# Design review: a nanobody against a Macrococcus 4Fe-4S domain protein

The starting nanobody covers a surface made largely of loops on a divergent 4Fe-4S mono-cluster domain-containing protein from Macrococcus. The site takes in the target's N-terminal strand, a hydrophobic patch, a charged loop and part of the C-terminal region.

Target: MSKSYRNKDITVHFEASRCIHATECVRGLPQVFDVDKRPWINVDNASKEDITEVIMRCPSGALTFTREDHFMESYPTTVIRTGPDDELYVKGNIELHHNGEMLYLNRAALKPQGNQLFYTKSLADREDKTAYYKS

Starting binder: QVQLVETGGGLVQPGGSLRLSCTASGFTLSRYFLTWYRQAPGKQRELVAVIWPEDDDTNYTDSVRGRFTISRDNTKNMVYLQMNSLKPEDTAVYYCNVFLGRSWGQGTQVTVSS

Predicted starting complex, target first:
Amino acid sequence: MSKSYRNKDITVHFEASRCIHATECVRGLPQVFDVDKRPWINVDNASKEDITEVIMRCPSGALTFTREDHFMESYPTTVIRTGPDDELYVKGNIELHHNGEMLYLNRAALKPQGNQLFYTKSLADREDKTAYYKS
Amino acid sequence: QVQLVETGGGLVQPGGSLRLSCTASGFTLSRYFLTWYRQAPGKQRELVAVIWPEDDDTNYTDSVRGRFTISRDNTKNMVYLQMNSLKPEDTAVYYCNVFLGRSWGQGTQVTVSS
Repeated sequence: MSKSYRNKDITVHFEASRCIHATECVRGLPQVFDVDKRPWINVDNASKEDITEVIMRCPSGALTFTREDHFMESYPTTVIRTGPDDELYVKGNIELHHNGEMLYLNRAALKPQGNQLFYTKSLADREDKTAYYKS
Repeated sequence: QVQLVETGGGLVQPGGSLRLSCTASGFTLSRYFLTWYRQAPGKQRELVAVIWPEDDDTNYTDSVRGRFTISRDNTKNMVYLQMNSLKPEDTAVYYCNVFLGRSWGQGTQVTVSS
């Protein structure tokens, strides 16, 4: 479930099914990532470098990028950390094999269960009845 | 106060159909990404369908593609999920939400059983 948002310098890719609502994007660059706008990602409102830096904070890898200058996300060490719902947050240069398929990725939230691979957060947090949206 | 209300669930035989509805009070649903999620017992919630506000483009998880249709009615501030050719594996509580919404409704139970 993906969309792309581009200008001459950068293309931002968004995969809705991987989004865990971590909100790093809307907090980091609200002029670029604004849920009250159409489109909600406006890549003209910041430099490609600033957009790249904020995208790299997305823990699930729902946001990725392609740059015209061929800058590539890459890491000297792969880091894995556990989360409180038994998920794994992975960050690195990753080749992931699952059910006969291979994925290249740099960031992901993983919690395998049957054919499901990616973490999609439980509803335990629904006790917070505050809706999030920007005015 | 913002609240989300899902309706239209029920018990249905395999191959049957249901139409789920979502309403909100306190904001306009049609301005945002509108999503349907489901959660089956003992499983994580799954994004099932999305409708994008800028072009009304839709997408679905593979297990429901061709059987489920997300739509909206801007005049009624409502979003729908038409579910056809229902299977036992579609049994879950179904929730609507806006993208990045932190408030969830109670959901509506769909049970597909002979």

Numbering is sequential along each chain and follows no antibody scheme. All structures and effects on binding are a prediction model's best guesses, not measurements.

The binder's CDR1 meets target D36 and R38, while CDR2 covers target M1 to K3 and reaches R38 and P39. CDR3 lies on target F14, H21, V26, V35 and W40. The framework also takes part, with hydrogen bonds to target K111, Q113 and T120.

## The N-terminal strand and the charged loop

Trial 1 is S30Q/W52D/S103I, which according to the prediction makes the binder far worse at holding the target. Binder W52 originally lies against target M1, S2 and K3, and binder S30 has a backbone hydrogen bond with target R38, while S103 has no steady partner. The variant cannot be placed reliably. Losing the large aromatic ring is a plausible cause, though it is not isolated.

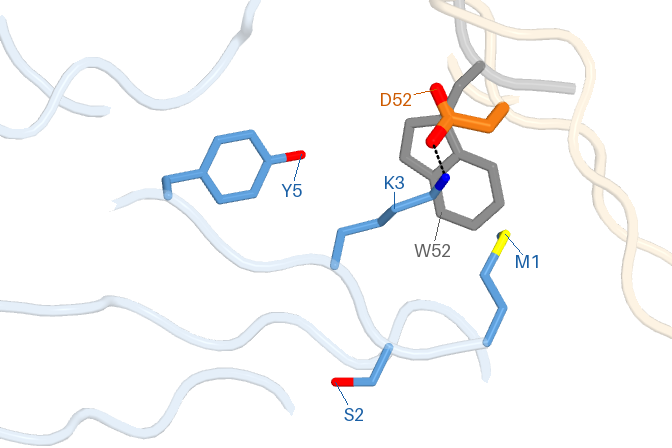
W52D beside target M1, S2, K3 and Y5, with the old side chain gray, the new one orange and target residues blue. In every panel, a dashed line is a polar contact in that particular model; the text follows the consensus of the predictions, so the two can differ.

The takeaway for trial 2, R31L/D55T, is that predicted binding deteriorates sharply. In the starting design, binder R31 has a backbone hydrogen bond with target R38, and binder D55 forms a salt bridge with target K3. No dependable pose emerges, but threonine cannot supply that bridge's negative charge, which may contribute.

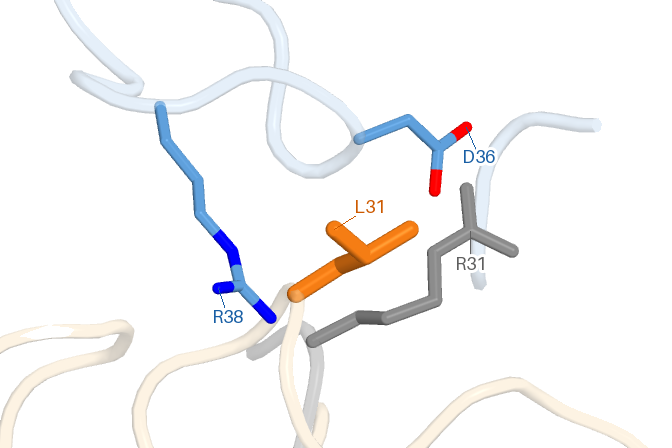
R31L laid onto the earlier pose, near target D36 and R38.

Trial 3 brings Y32F/D55K/G101L, which badly hurts modelled binding. The binder loses the Y32 hydroxyl, the likely source of a hydrogen bond to target D36, and gains a positive charge opposite target K3. Leucine also adds bulk where G101 grazes target H21. With the new pose uncertain, any of these could matter.

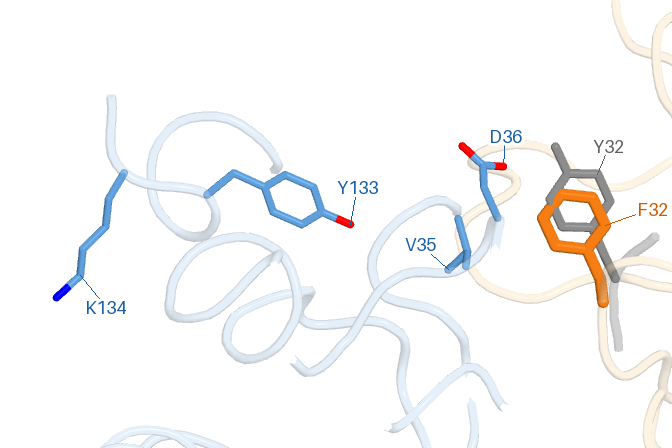
Y32F with target V35, D36, Y133 and K134.

On the prediction for trial 4, F33M/D57T/L100I would make binding much weaker. Binder F33 originally rests on target F14, D57 pairs with target K3, and L100 fits against target H21, V26 and V35. The replacements remove a charge and reshape the hydrophobic face at once, and no trustworthy pose shows which matters more.

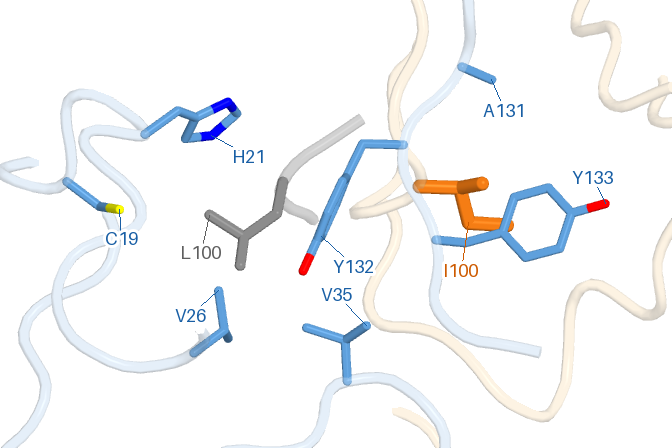
L100I overlaid on the earlier pose, with target residues including H21, V26 and V35.

According to the prediction, W52Y/D57E in trial 5 leaves the binder far worse at holding the target. Both positions start out facing the target's N-terminal strand, and their new contacts are unresolved. Glutamate keeps the charge that suits target K3, so the smaller ring at binder position 52 is the likelier suspect.

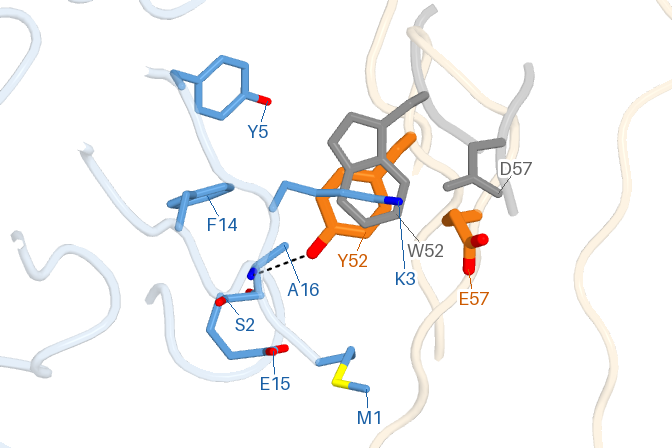
W52Y/D57E with target M1 to K3, Y5 and F14 to A16.

For trial 6, D57P/G101Q, the takeaway is a steep fall in expected binding. Proline removes a salt bridge to target K3 and constrains the CDR2 backbone, while glutamine replaces a flexible glycine near target H21. Either might disturb the fit, but the variant has no convincing placement.

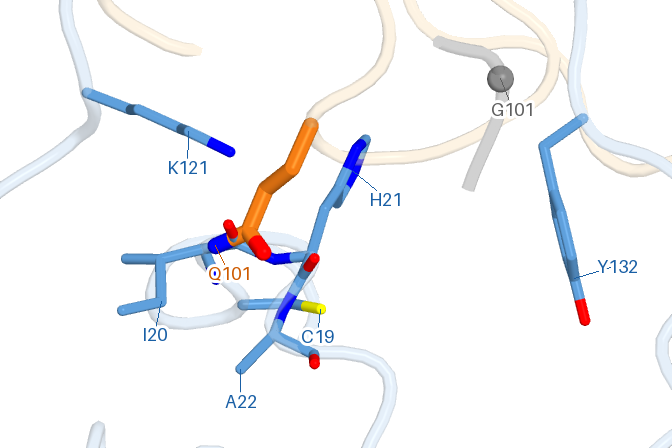
G101Q set on the earlier pose, near target C19 to A22, K121 and Y132.

Trial 7 tries G26F/E54R/D55Q, which greatly hurts predicted binding. Binder G26 has no regular contact, but E54 lies on target P39 and D55 pairs with target K3. The pose is again unsettled; a more positive CDR2 may be a poor match for target K3 and R38. The starting design remains the running best.

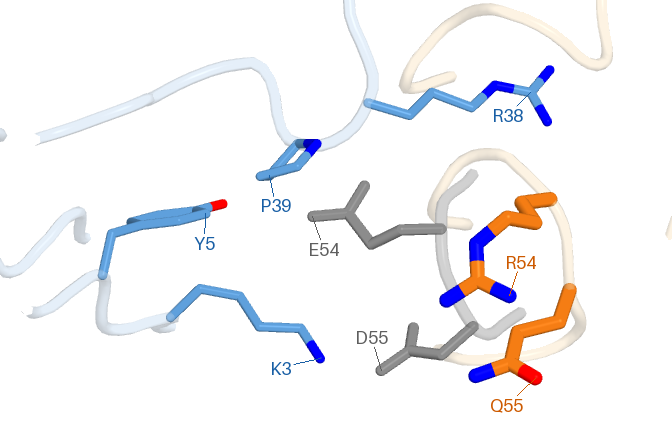
E54R/D55Q superposed on the earlier pose, with target K3, Y5, R38 and P39.

## Around target R38, P39 and W40

On the prediction for trial 8, P53E/F99L would make binding stronger. Binder P53 rests only on target R38, whereas E53 also reaches P39 and hydrogen bonds to the W40 backbone. Binder L99 keeps the phenylalanine's contacts with target F14, V35 and W40 but gives up C19. Elsewhere, binder W52 gains target F14, while S30 and E54 lose their respective contacts with target R38 and P39.

A carboxylate is a good partner for an exposed backbone amide, which may explain the gain, although neither replacement is tested alone. Both carry forward in the new running best.

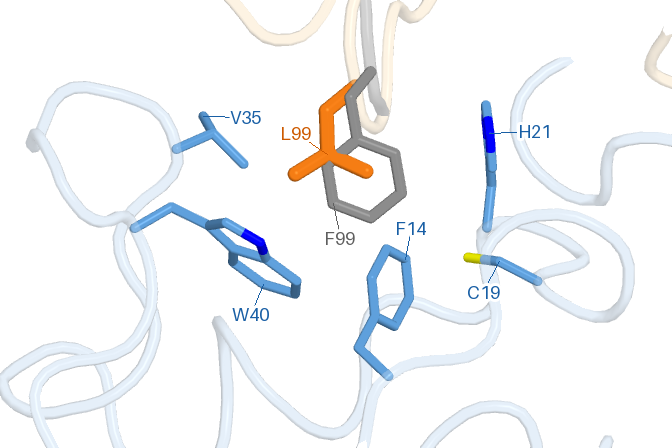
F99L among target F14, C19, H21, V35 and W40.

According to the prediction, trial 9's E53K/G101R makes the binder far worse at holding the target. Binder K53 has only a backbone hydrogen bond with target R38, losing the glutamate's packing and its bond to target W40. Binder E54 takes over that bond and reaches target Y5 and P39, while R101 engages target H21 and Y132. A positive charge beside target R38 may outweigh these gains.

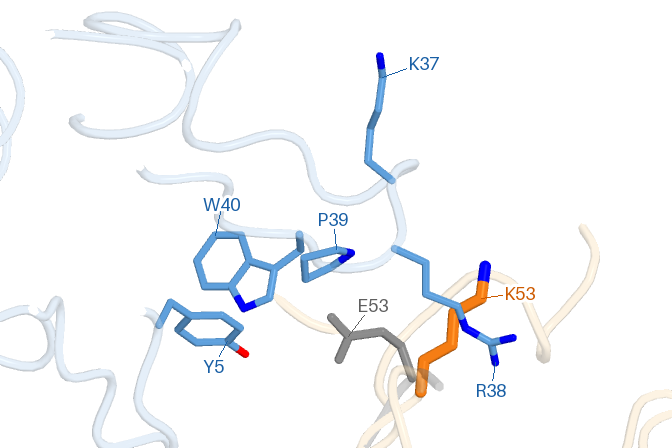
E53K beside target Y5 and K37 to W40.

The takeaway for trial 10, R31T/D57E, is that computed binding improves. In the running best, binder D57 only brushes target K3; the longer glutamate forms a salt bridge with it. Binder position 31 stays marginal, near target R38, and E54 regains target P39. The extra reach is a reasonable explanation, though R31T may contribute. Both replacements join the running best.

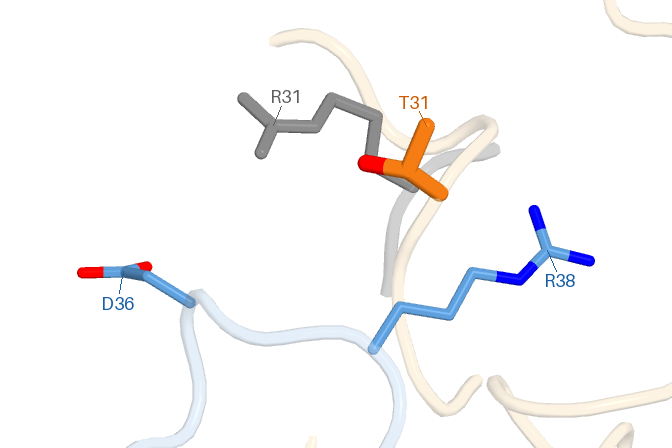
R31T near target D36 and R38.

Trial 11 introduces E53Y/G101E, which severely hurts modelled binding. In the running best, binder E53 lies along target R38 to W40 and also hydrogen bonds to target Y5. Tyrosine bonds to the target's K37 and W40 backbone but loses Y5 and the packing on P39 and W40. Binder E101 gains a backbone hydrogen bond with target H21 as L100 loses its hold on that residue. The cost could arise in either binder loop.

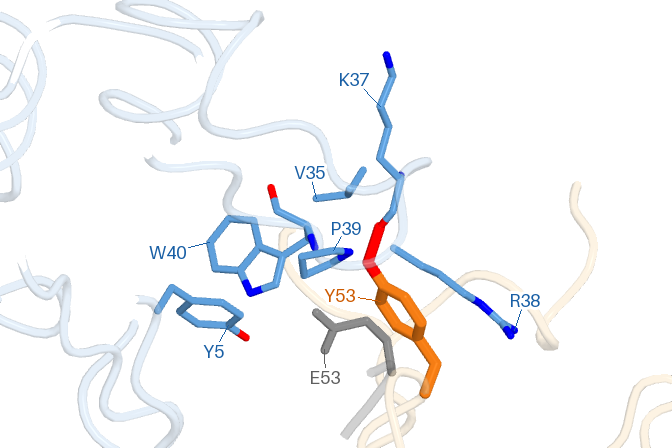
E53Y with target Y5, V35 and K37 to W40.

## Target K3, the hydrophobic patch and H21

On the prediction for trial 12, D55R/G101L would make binding much weaker. Binder R55 loses the salt bridge to target K3 and finds no steady alternative, while L101 merely skims target H21 and A124. Every trial that removes D55 fares badly, suggesting that its charge matters, although other replacements always accompany the change.

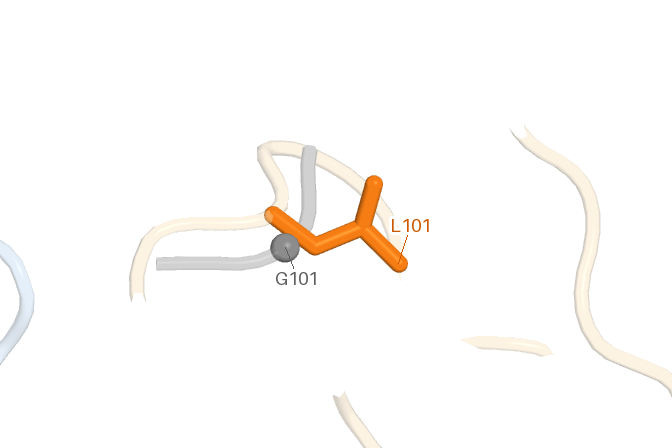
G101L, with no target residue close enough to be drawn.

According to the prediction, V50M/L100I in trial 13 makes the binder worse at holding the target. Binder M50 keeps target M1 and adds A16. Binder I100 keeps target V35 and gains W40 but loses H21 and V26, and binder F33 trades target F14 and A16 for W40. Isoleucine branches closer to the backbone than leucine and may span this patch less well.

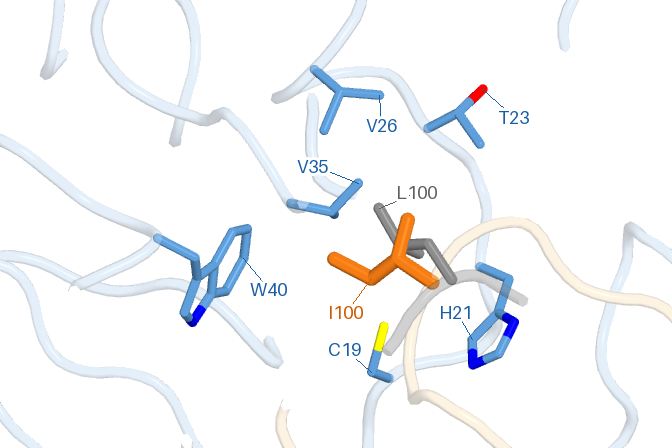
L100I among target C19, H21, T23, V26, V35 and W40.

For trial 14, F33L/E53Q, the takeaway is that predicted binding deteriorates. Binder F33 sits against target F14 and A16, whereas leucine hardly reaches F14. Binder Q53 stays on target R38 and bonds to the K37 backbone, but loses Y5, P39 and W40. Glutamine is nearly the same size as glutamate, which hints that the carboxylate itself is useful here.

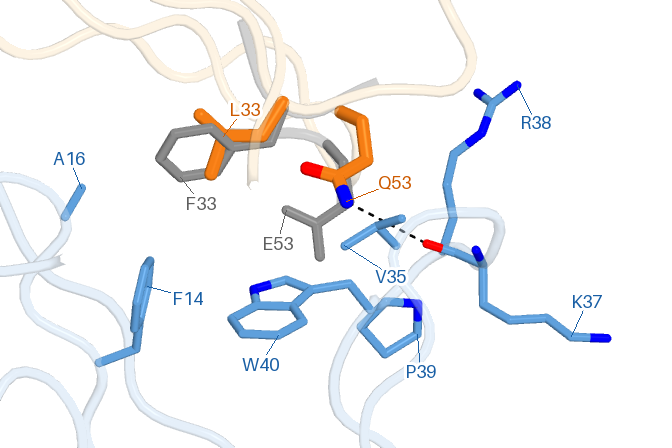
F33L/E53Q with target F14, A16, V35 and K37 to W40.

Trial 15 combines F33L/G101R/R102N, which greatly helps modelled binding. Binder positions 101 and 102 are previously peripheral. Now R101 makes backbone hydrogen bonds with target H21 and Y133 and lies against the latter, while N102 rests on target H21 and bonds to its backbone. Binder L33 makes only light contact, and W104 loses a hydrogen bond to target D125.

F33L and G101R each appear in an earlier losing trial, so R102N or its pairing with R101 may be responsible. Those trials also replace binder E53, however, so the credit stays open. All three replacements enter the running best.

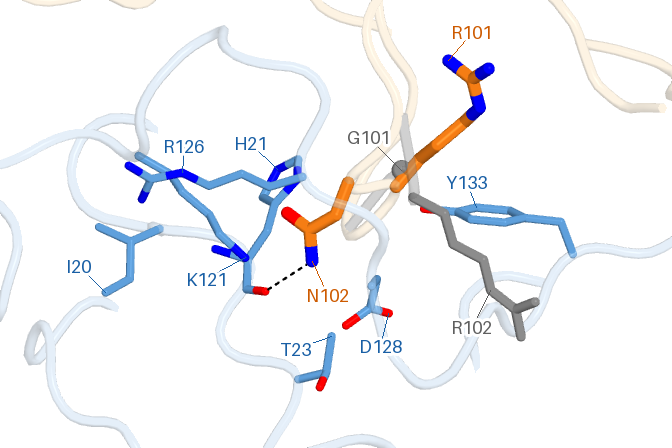
G101R/R102N, with the old binder laid onto the new pose, near target residues including H21, T23 and Y133.

On the prediction for trial 16, L33W/N102K would make binding much weaker. Binder W33 restores packing on target F14 and A16. Binder K102 contacts target H21 and T23 and forms a salt bridge with D128, but loses the bond to the H21 backbone and approaches the target's positive R27. That lost bond, repulsion or the tryptophan's bulk may be to blame; the contacts do not clearly explain so large a drop.

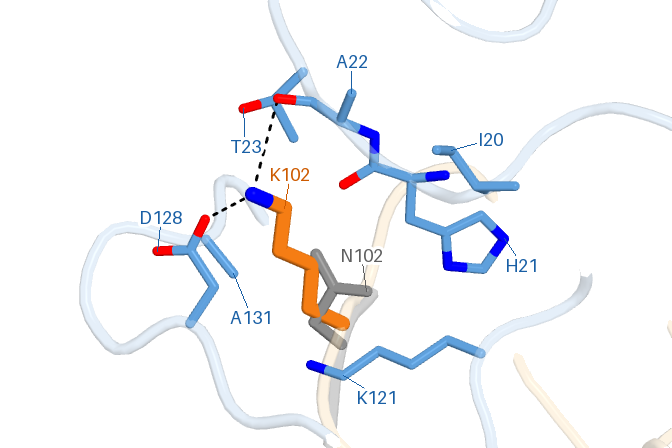
N102K beside target I20 to T23, K121, D128 and A131.

## The whole interface

The best design overall comes from trial 15 and carries R31T/F33L/P53E/D57E/F99L/G101R/R102N. It is predicted to bind far better than the start, with a confidently modelled interface.

Final binder: QVQLVETGGGLVQPGGSLRLSCTASGFTLSTYLLTWYRQAPGKQRELVAVIWEEDDETNYTDSVRGRFTISRDNTKNMVYLQMNSLKPEDTAVYYCNVLLRNSWGQGTQVTVSS

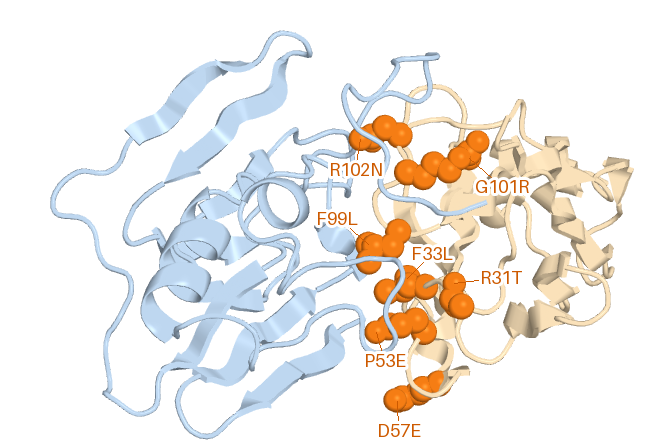
The final complex, with the target pale blue, the binder pale orange and side chains that differ from the start as orange spheres.

The predictions favor an acidic CDR2: glutamate at binder position 53 against target R38 to W40, and D55 and E57 paired with target K3. Beside them, binder W52 supplies a broad aromatic face for the target's N-terminus and F14.

In CDR3, they favor leucines at 99 and 100 on the hydrophobic patch, followed by R101 and a short, neutral, polar N102, which together hydrogen bond to target H21 and Y133. Binder Y32 and framework residues G42, Q44, R45 and L47 keep their contacts, though those framework positions are untested. Binder positions 31 and 33 tolerate smaller side chains.

The changes to avoid are positive charges or lost acids at binder positions 53 to 55 and 57, smaller residues at 52, isoleucine at 100, and tryptophan at 33 combined with lysine at 102. Every trial changes several residues, so each of these preferences is an inference from combinations.